# Mutations at a nanobody interface with a Eubacteriales helix-turn-helix protein

The nanobody covers a patch of helices and connecting loops on its target, a helix-turn-helix domain-containing protein from Eubacteriales. This surface mixes nonpolar and charged side chains with exposed backbone. All structures and outcomes here are computational predictions, untested by experiment.

Target sequence: MNDRIKELRSALGMNQTEFGKQIGIKQTTVAGYENGTRAPSDAVVLSICREFHVSEAWLRDGIEPMYVAMDDSDELNRIFEEIGASDDELIKAAIRVYWRLDEREKAAIGKLTSDLVAELDKKKNPGE

Starting nanobody: EVQLVESGGGLVQAGGSLRLSCVASGIDIKNDPMAWYRQPPGNERDWVATIPRGYGYYADSVKGRFTVSRDNAKNTLYLQMNSLEPEDTATYYCWDSKYDIWGQGTLVTVSS

Structure prediction before any mutation:
Amino acid sequence: MNDRIKELRSALGMNQTEFGKQIGIKQTTVAGYENGTRAPSDAVVLSICREFHVSEAWLRDGIEPMYVAMDDSDELNRIFEEIGASDDELIKAAIRVYWRLDEREKAAIGKLTSDLVAELDKKKNPGE
Amino acid sequence: EVQLVESGGGLVQAGGSLRLSCVASGIDIKNDPMAWYRQPPGNERDWVATIPRGYGYYADSVKGRFTVSRDNAKNTLYLQMNSLEPEDTATYYCWDSKYDIWGQGTLVTVSS
């Protein structure tokens, strides 16, 4: 486990002080974990996994993959950050236009989308 | 060949904004841990921000002002820098953790 804590910190490009700040522990404590003079508690292991989105099985036992899969809300936030940082003015304009629609206009788009999906599913599964 | 090329640096007044770009060639950065560092004149290289997947992690000195992101379609890492201060003056480098490679850097100068 101590080698994998160092591997994680190194992959993040952080020194021990910077790494410890992310999870609320001191540099000397991080150093102790990495050199094997201190063992992290279960609470610290879970904090590392939660903060850095790392698999507990990987951190404890070295079982791949290192990172857990992002959930849908985390992925959505990442996509919005990428869109905001991009120079794709078309997608930015599309988002603004949609968000400014009233409830009736959004409902119309929702109904059109649902009807399209249902129509395509009829063709895909004609002889159920 | 594998390389990282930074751009977008320049002179800006305090309180201003800049966006730095780091374009990768010869590798796909989609799932690589990527980071920004900066080296102030006459000082050591300091960690600024890391994006290992989709979450950004930040040094205290830049938290809330800087945002790291990537555009996978353009194979490009970004650093959006807002509310710039003279202390942000440095050469900014991007780094790919998987390949342990660095760009040549882009200079940011923030005047008071």

Numbering is sequential along each chain, not by an antibody scheme. Mutations are always in the binder, and each variant is compared with the template, the best design so far.

Initially, binder Y37, W47, T50, W95 and S97 meet target A11 to M14 and E18. In CDR2, binder P52, R53, Y55 and Y57 reach target E51 to H53, Y67, V68 and D74. At the margins, framework R19 and D60 contact target A85 and K21, respectively.

## 1. R53F and W95L

This variant ranks worse than the starting design. In the template, R53 lies against target Y67 and hydrogen-bonds to the V68 backbone, while W95 in CDR3 covers target G13. Phenylalanine has no polar group and leucine lacks the broad indole face. Either could matter, but the variant has no reliable placement on the target.

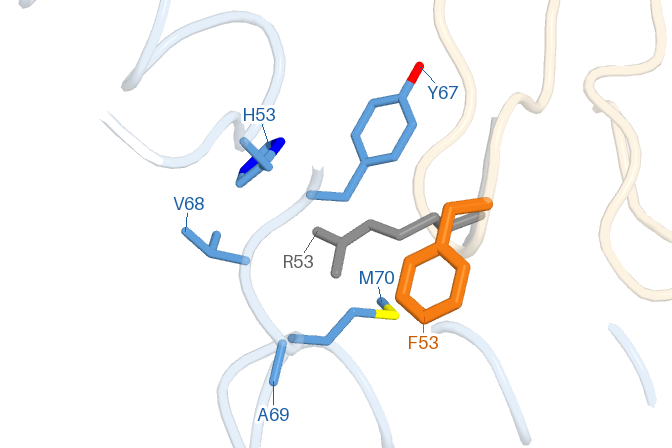
R53F near target Y67 and V68, with the old side chain gray, the new one orange and target residues blue. Only one of the repeated predictions is pictured each time, with dashes for its possible hydrogen bonds; the discussion ignores those that don't recur across predictions.

## 2. T50Q and G54A

These CDR2 mutations are computed to be strongly unfavorable. T50 rests on target L12 and hydrogen-bonds to its backbone, whereas G54 only grazes target M70 and R78. Glutamine may be too long for the threonine site, and alanine may restrict the loop. The new binding mode is too uncertain to tell.

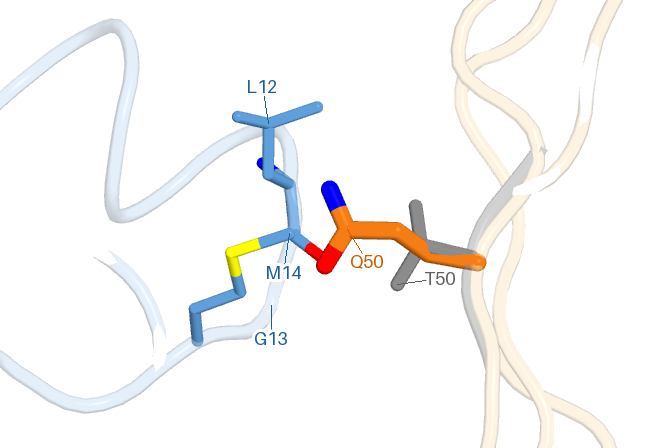
T50Q, overlaid on the earlier pose, with target L12, G13 and M14.

## 3. P33M and Y57F

A large predicted loss follows, with no dependable binding geometry. P33 in CDR1 has only marginal contact with target A11 and Y67. Y57 sits against target M14, E51 and F52 and hydrogen-bonds to H53 and the E51 backbone. Losing its hydroxyl is a plausible cause, although the longer methionine may contribute.

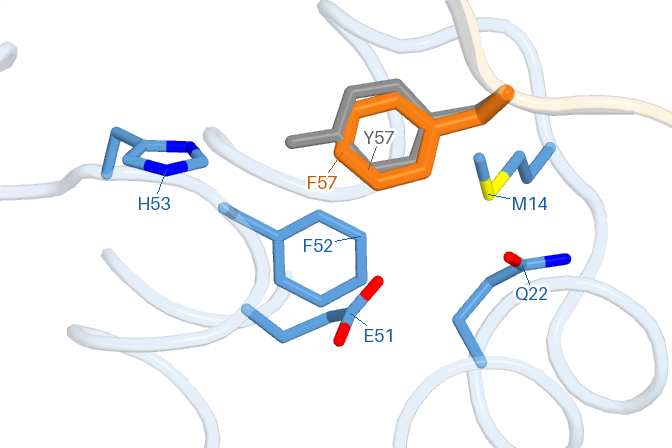
Y57F, overlaid on the earlier pose, among target M14, E51, F52 and H53.

## 4. R53N

The single mutation ranks better and becomes the template. Asparagine keeps the contact with target Y67 but not the hydrogen bond to V68. Nearby, binder Y57 exchanges its packing on target E51 for a hydrogen bond to the F52 backbone. A shorter, neutral residue may let CDR2 settle more comfortably.

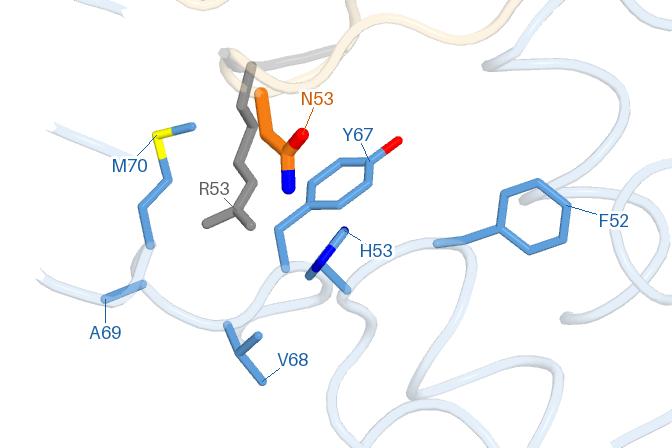
R53N beside target Y67, V68 and M70.

## 5. G54S and Y57W

Together these are predicted to diminish binding sharply, and the nanobody's position becomes uncertain. Template Y57 hydrogen-bonds to target H53 and the backbone of E51 and F52, which a bulkier indole probably cannot reproduce. Serine also adds a side chain where G54 skims target M70 and R78.

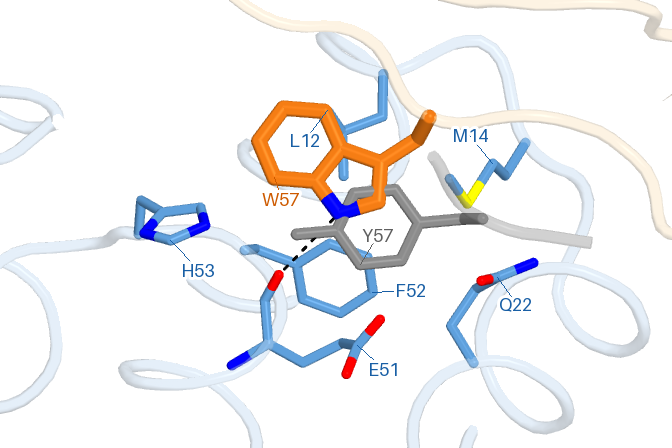
Y57W with target M14, E51, F52 and H53.

## 6. T50V and Y57R

The variant ranks far lower. Valine matches the shape of T50 but has no hydroxyl to offer the target L12 backbone. Arginine replaces the ring lying on target M14 and F52 with a flexible, charged chain. No credible arrangement emerges, and the two effects cannot be separated.

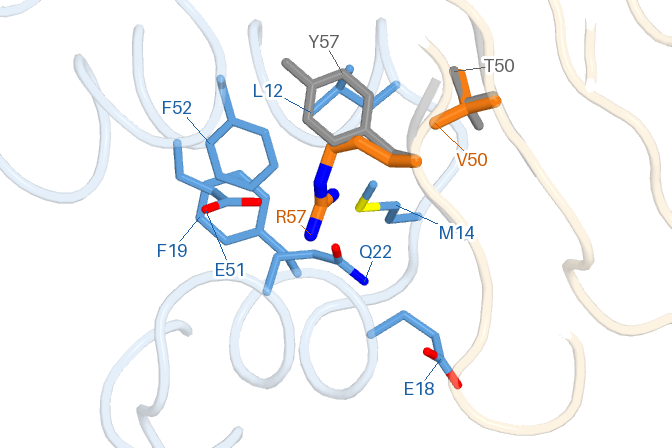
Y57R and T50V, overlaid on the earlier pose, with target L12, M14, E51 and F52.

## 7. G54E and W95Y

This pair gives a predicted loss. E54 now packs against target M70 and hydrogen-bonds to its backbone, but Y95 loses the hold that tryptophan had on target G13. The nanobody shifts: its Y57 reaches target L12, while Y37 stops packing on target G13 and S97 loses its bond to target A11. The new contacts apparently fail to compensate.

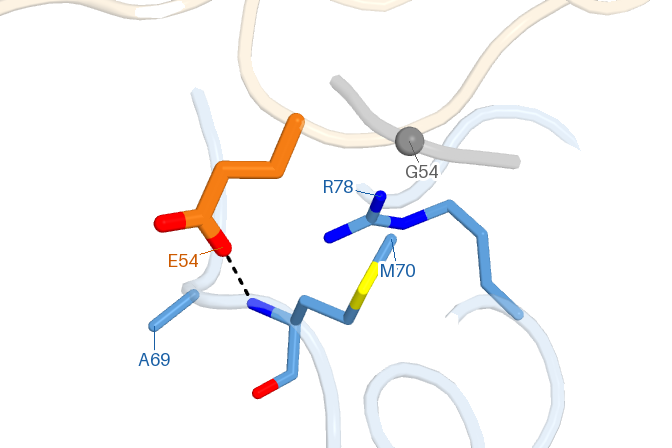
G54E near target A69, M70 and R78.

## 8. Y55R and Y57W

Replacing both tyrosines ranks much worse and leaves the complex poorly defined. Template Y55 lies on target H53, M70 and D74 and hydrogen-bonds to D74. Arginine could in principle pair with that aspartate, but it gives up the ring, while tryptophan probably disturbs the bonds around target E51 to H53.

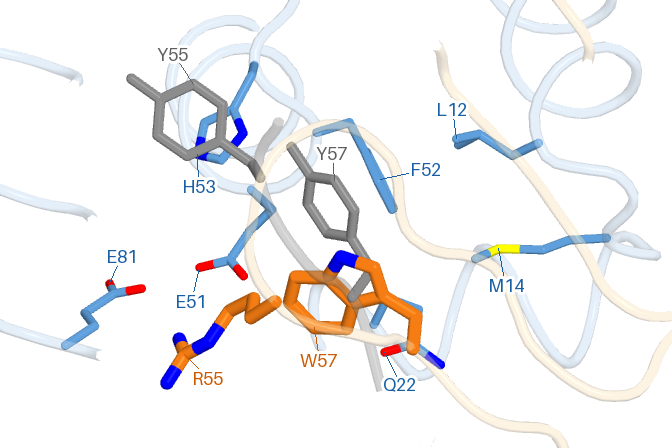
Y57W and Y55R with target M14, E51, F52, H53 and E81.

## 9. Y55R and S97D

This combination is computed to be highly unfavorable, again without a trustworthy placement. Y55R removes the ring beside target D74. In CDR3, S97 touches target A11 and hydrogen-bonds to its backbone; aspartate cannot normally donate such a bond and may be repelled by a carbonyl.

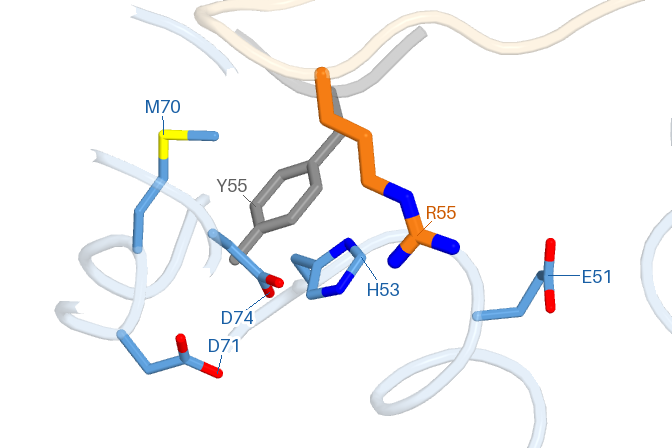
Y55R, overlaid on the earlier pose, near target H53, M70 and D74.

## 10. I29L

The ranking is essentially unchanged, and the template stays. Neither isomer makes persistent target contact from this CDR1 position, consistent with a neutral swap.

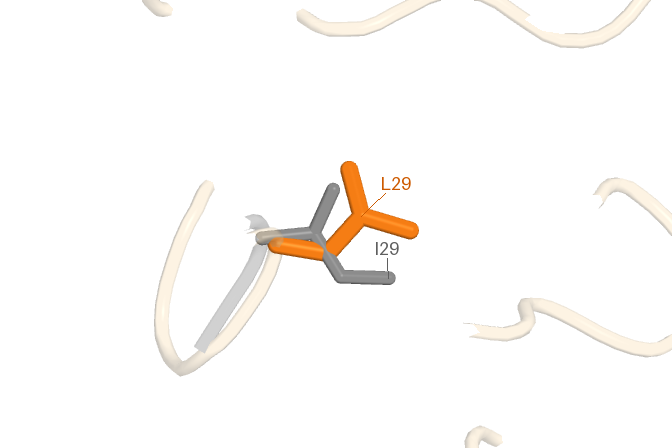
I29L, with no target residue close enough to draw.

## 11. Y58Q

Y58Q is predicted to diminish binding. Both residues hydrogen-bond to target Q22 through their own backbone, so the contacts do not explain the result. The ring may help support CDR2 from within the nanobody.

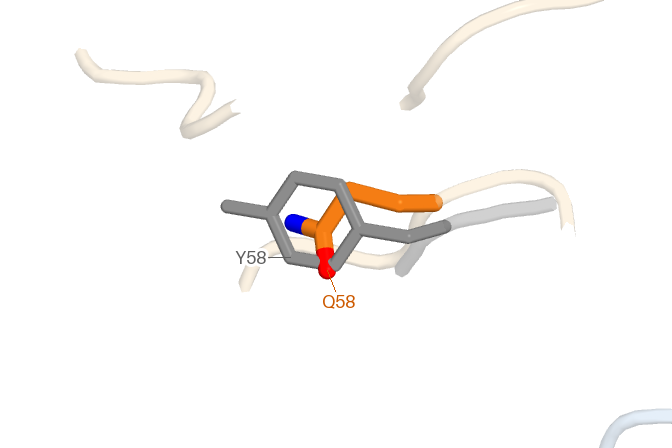
Y58Q, with no target residue near enough to be shown.

## 12. P33V

Valine ranks level with proline and is not retained. Proline brushes target A11, and valine extends this to L12 and Y67, but the contacts are probably too light to matter.

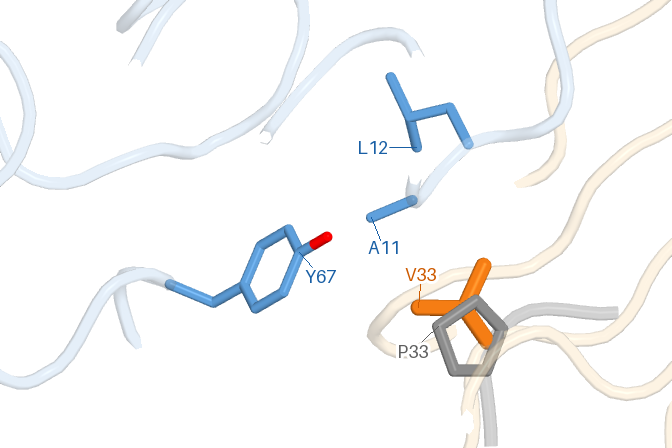
P33V near target A11, L12 and Y67.

## 13. P52A and N53G

The pair yields a predicted gain and is carried forward. A52 keeps the proline's contact with target Y67 but releases L12, and G53 only skirts target Y67 and M70. Binder Y57 picks up target L12 while losing its bond to the E51 backbone. Smaller residues may let the loop reseat, though neither mutation is isolated.

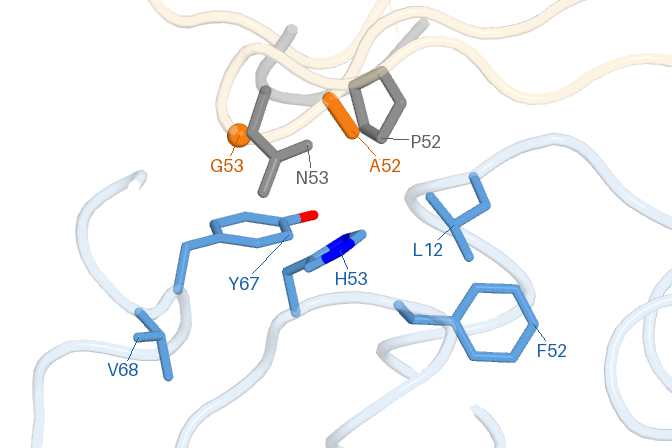
N53G and P52A with target L12, F52 and Y67.

## 14. G54Q and Y57N

This variant ranks far below the template despite new contacts. Q54 and binder W47 now pack on target M70 and Q22, respectively. N57 still touches target M14 and F52 and hydrogen-bonds to Q22 and E51, but lacks the tyrosine's contact with target L12 and its bonds to F52 and H53. A small amide may fill this site poorly, or position 54 may need glycine.

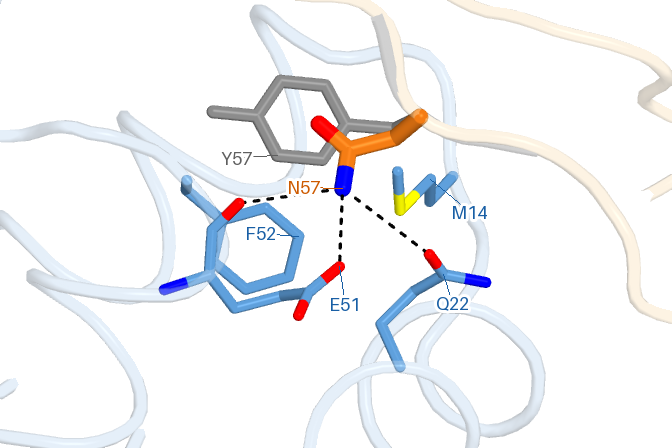
Y57N, with the old binder overlaid on the new pose, among target M14, Q22, E51 and F52.

## 15. P33I and Y55P

The predicted loss is large, and no well-supported complex forms. Isoleucine adds bulk at the fringe near target A11 and Y67. Proline at 55 removes the ring and hydroxyl that engage target H53, M70 and D74, and may also distort CDR2.

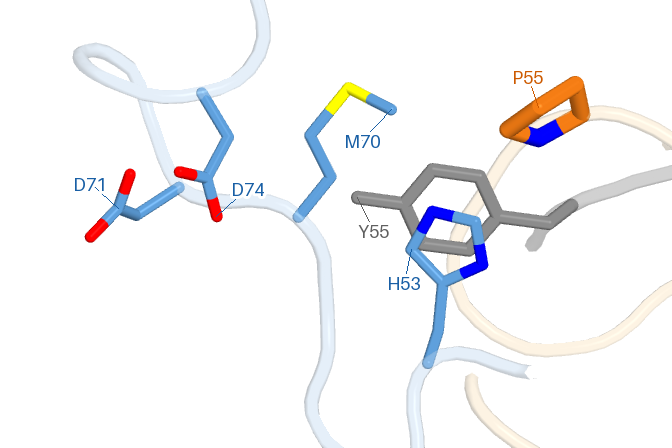
Y55P with target H53, M70, D71 and D74.

## 16. A52I and Y58W

These larger residues are computed to be very unfavorable. I52 adds target L12 to its Y67 contact, but W58 loses the backbone bond to target Q22. Binder W47 gains target G13 and Y57 regains its bond to target E51, yet Y55 lets go of target D74 and R19 loses a salt bridge to target D87. The extra bulk may displace the loop.

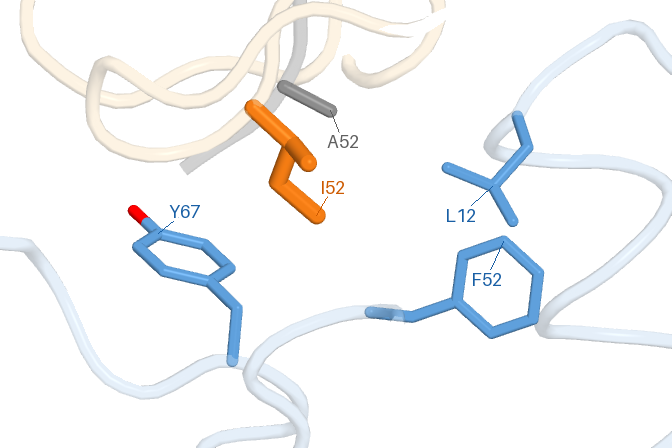
A52I beside target L12, F52 and Y67.

## 17. G53N and D100N

This pair is predicted to boost binding and forms the new template. Unlike glycine, N53 sits firmly on target Y67 and hydrogen-bonds to the V68 backbone, and binder Y57 recovers its bond to the target E51 backbone. Position 100 in CDR3 has no stable target contact either way. The contacts point to N53, but removing a negative charge near an acidic target could also help.

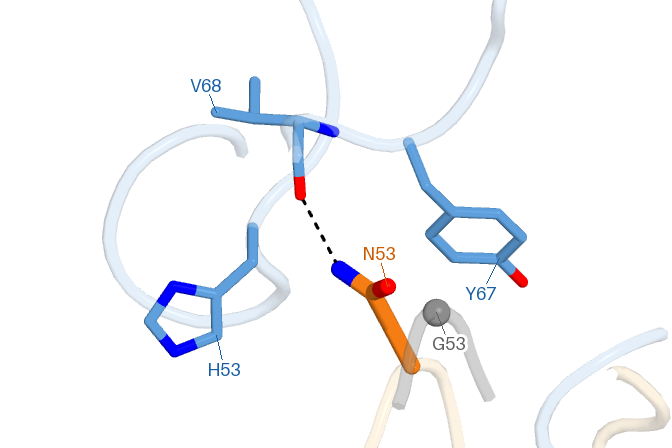
G53N with target H53, Y67 and V68.

## 18. I29L and N31D

These CDR1 mutations leave the ranking about the same and are not kept. Neither position holds the target before or after. Elsewhere, binder N82 bonds to the target A85 backbone and W95 reaches target A11, while S97 loses its bond to A11, changes that may offset one another.

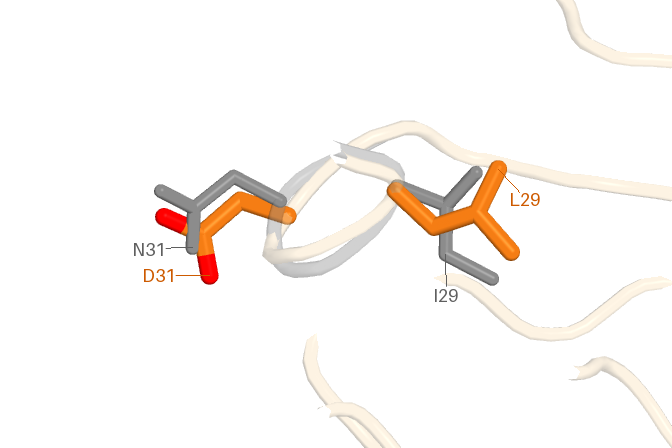
I29L and N31D, with the old binder overlaid on the new pose and no target residue close enough to draw.

## The resulting design and what the target favors

The best design is variant 17, carrying P52A, R53N and D100N. It ranks far better than the start, and its interface is confidently predicted.

Final sequence: EVQLVESGGGLVQAGGSLRLSCVASGIDIKNDPMAWYRQPPGNERDWVATIANGYGYYADSVKGRFTVSRDNAKNTLYLQMNSLEPEDTATYYCWDSKYNIWGQGTLVTVSS

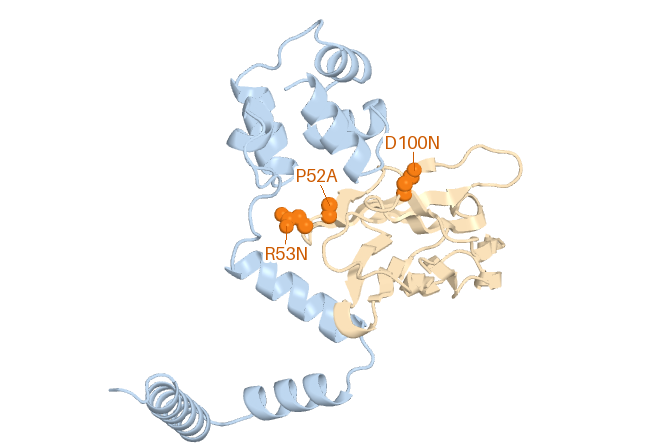
The final complex, with the target pale blue, the binder pale orange and side chains that differ from the start as orange spheres.

The predictions favor a binder that combines aromatic packing with hydrogen bonds to the target's backbone. Along target A11 to M14, Y37, W47 and W95 supply broad rings, while T50 and S97 supply short polar side chains. Binder Y57 covers target L12, M14 and F52 and bonds to the E51 backbone, and Y55 covers target H53 and M70 and bonds to D74. Every variant replacing either tyrosine ranks far worse, although each carries a second mutation.

Beside target Y67, the predictions favor compact residues, with alanine at binder position 52 and asparagine at 53. They also favor keeping G54, whose replacements are all tested in pairs, and Y58, whose replacement is unfavorable even alone. At the edge, binder R19 and K74 engage target A85 and D87, respectively, and conservative CDR1 changes make little difference. The changes to avoid are added bulk in CDR2 and the loss of an interface ring or hydroxyl, even when new contacts appear in exchange.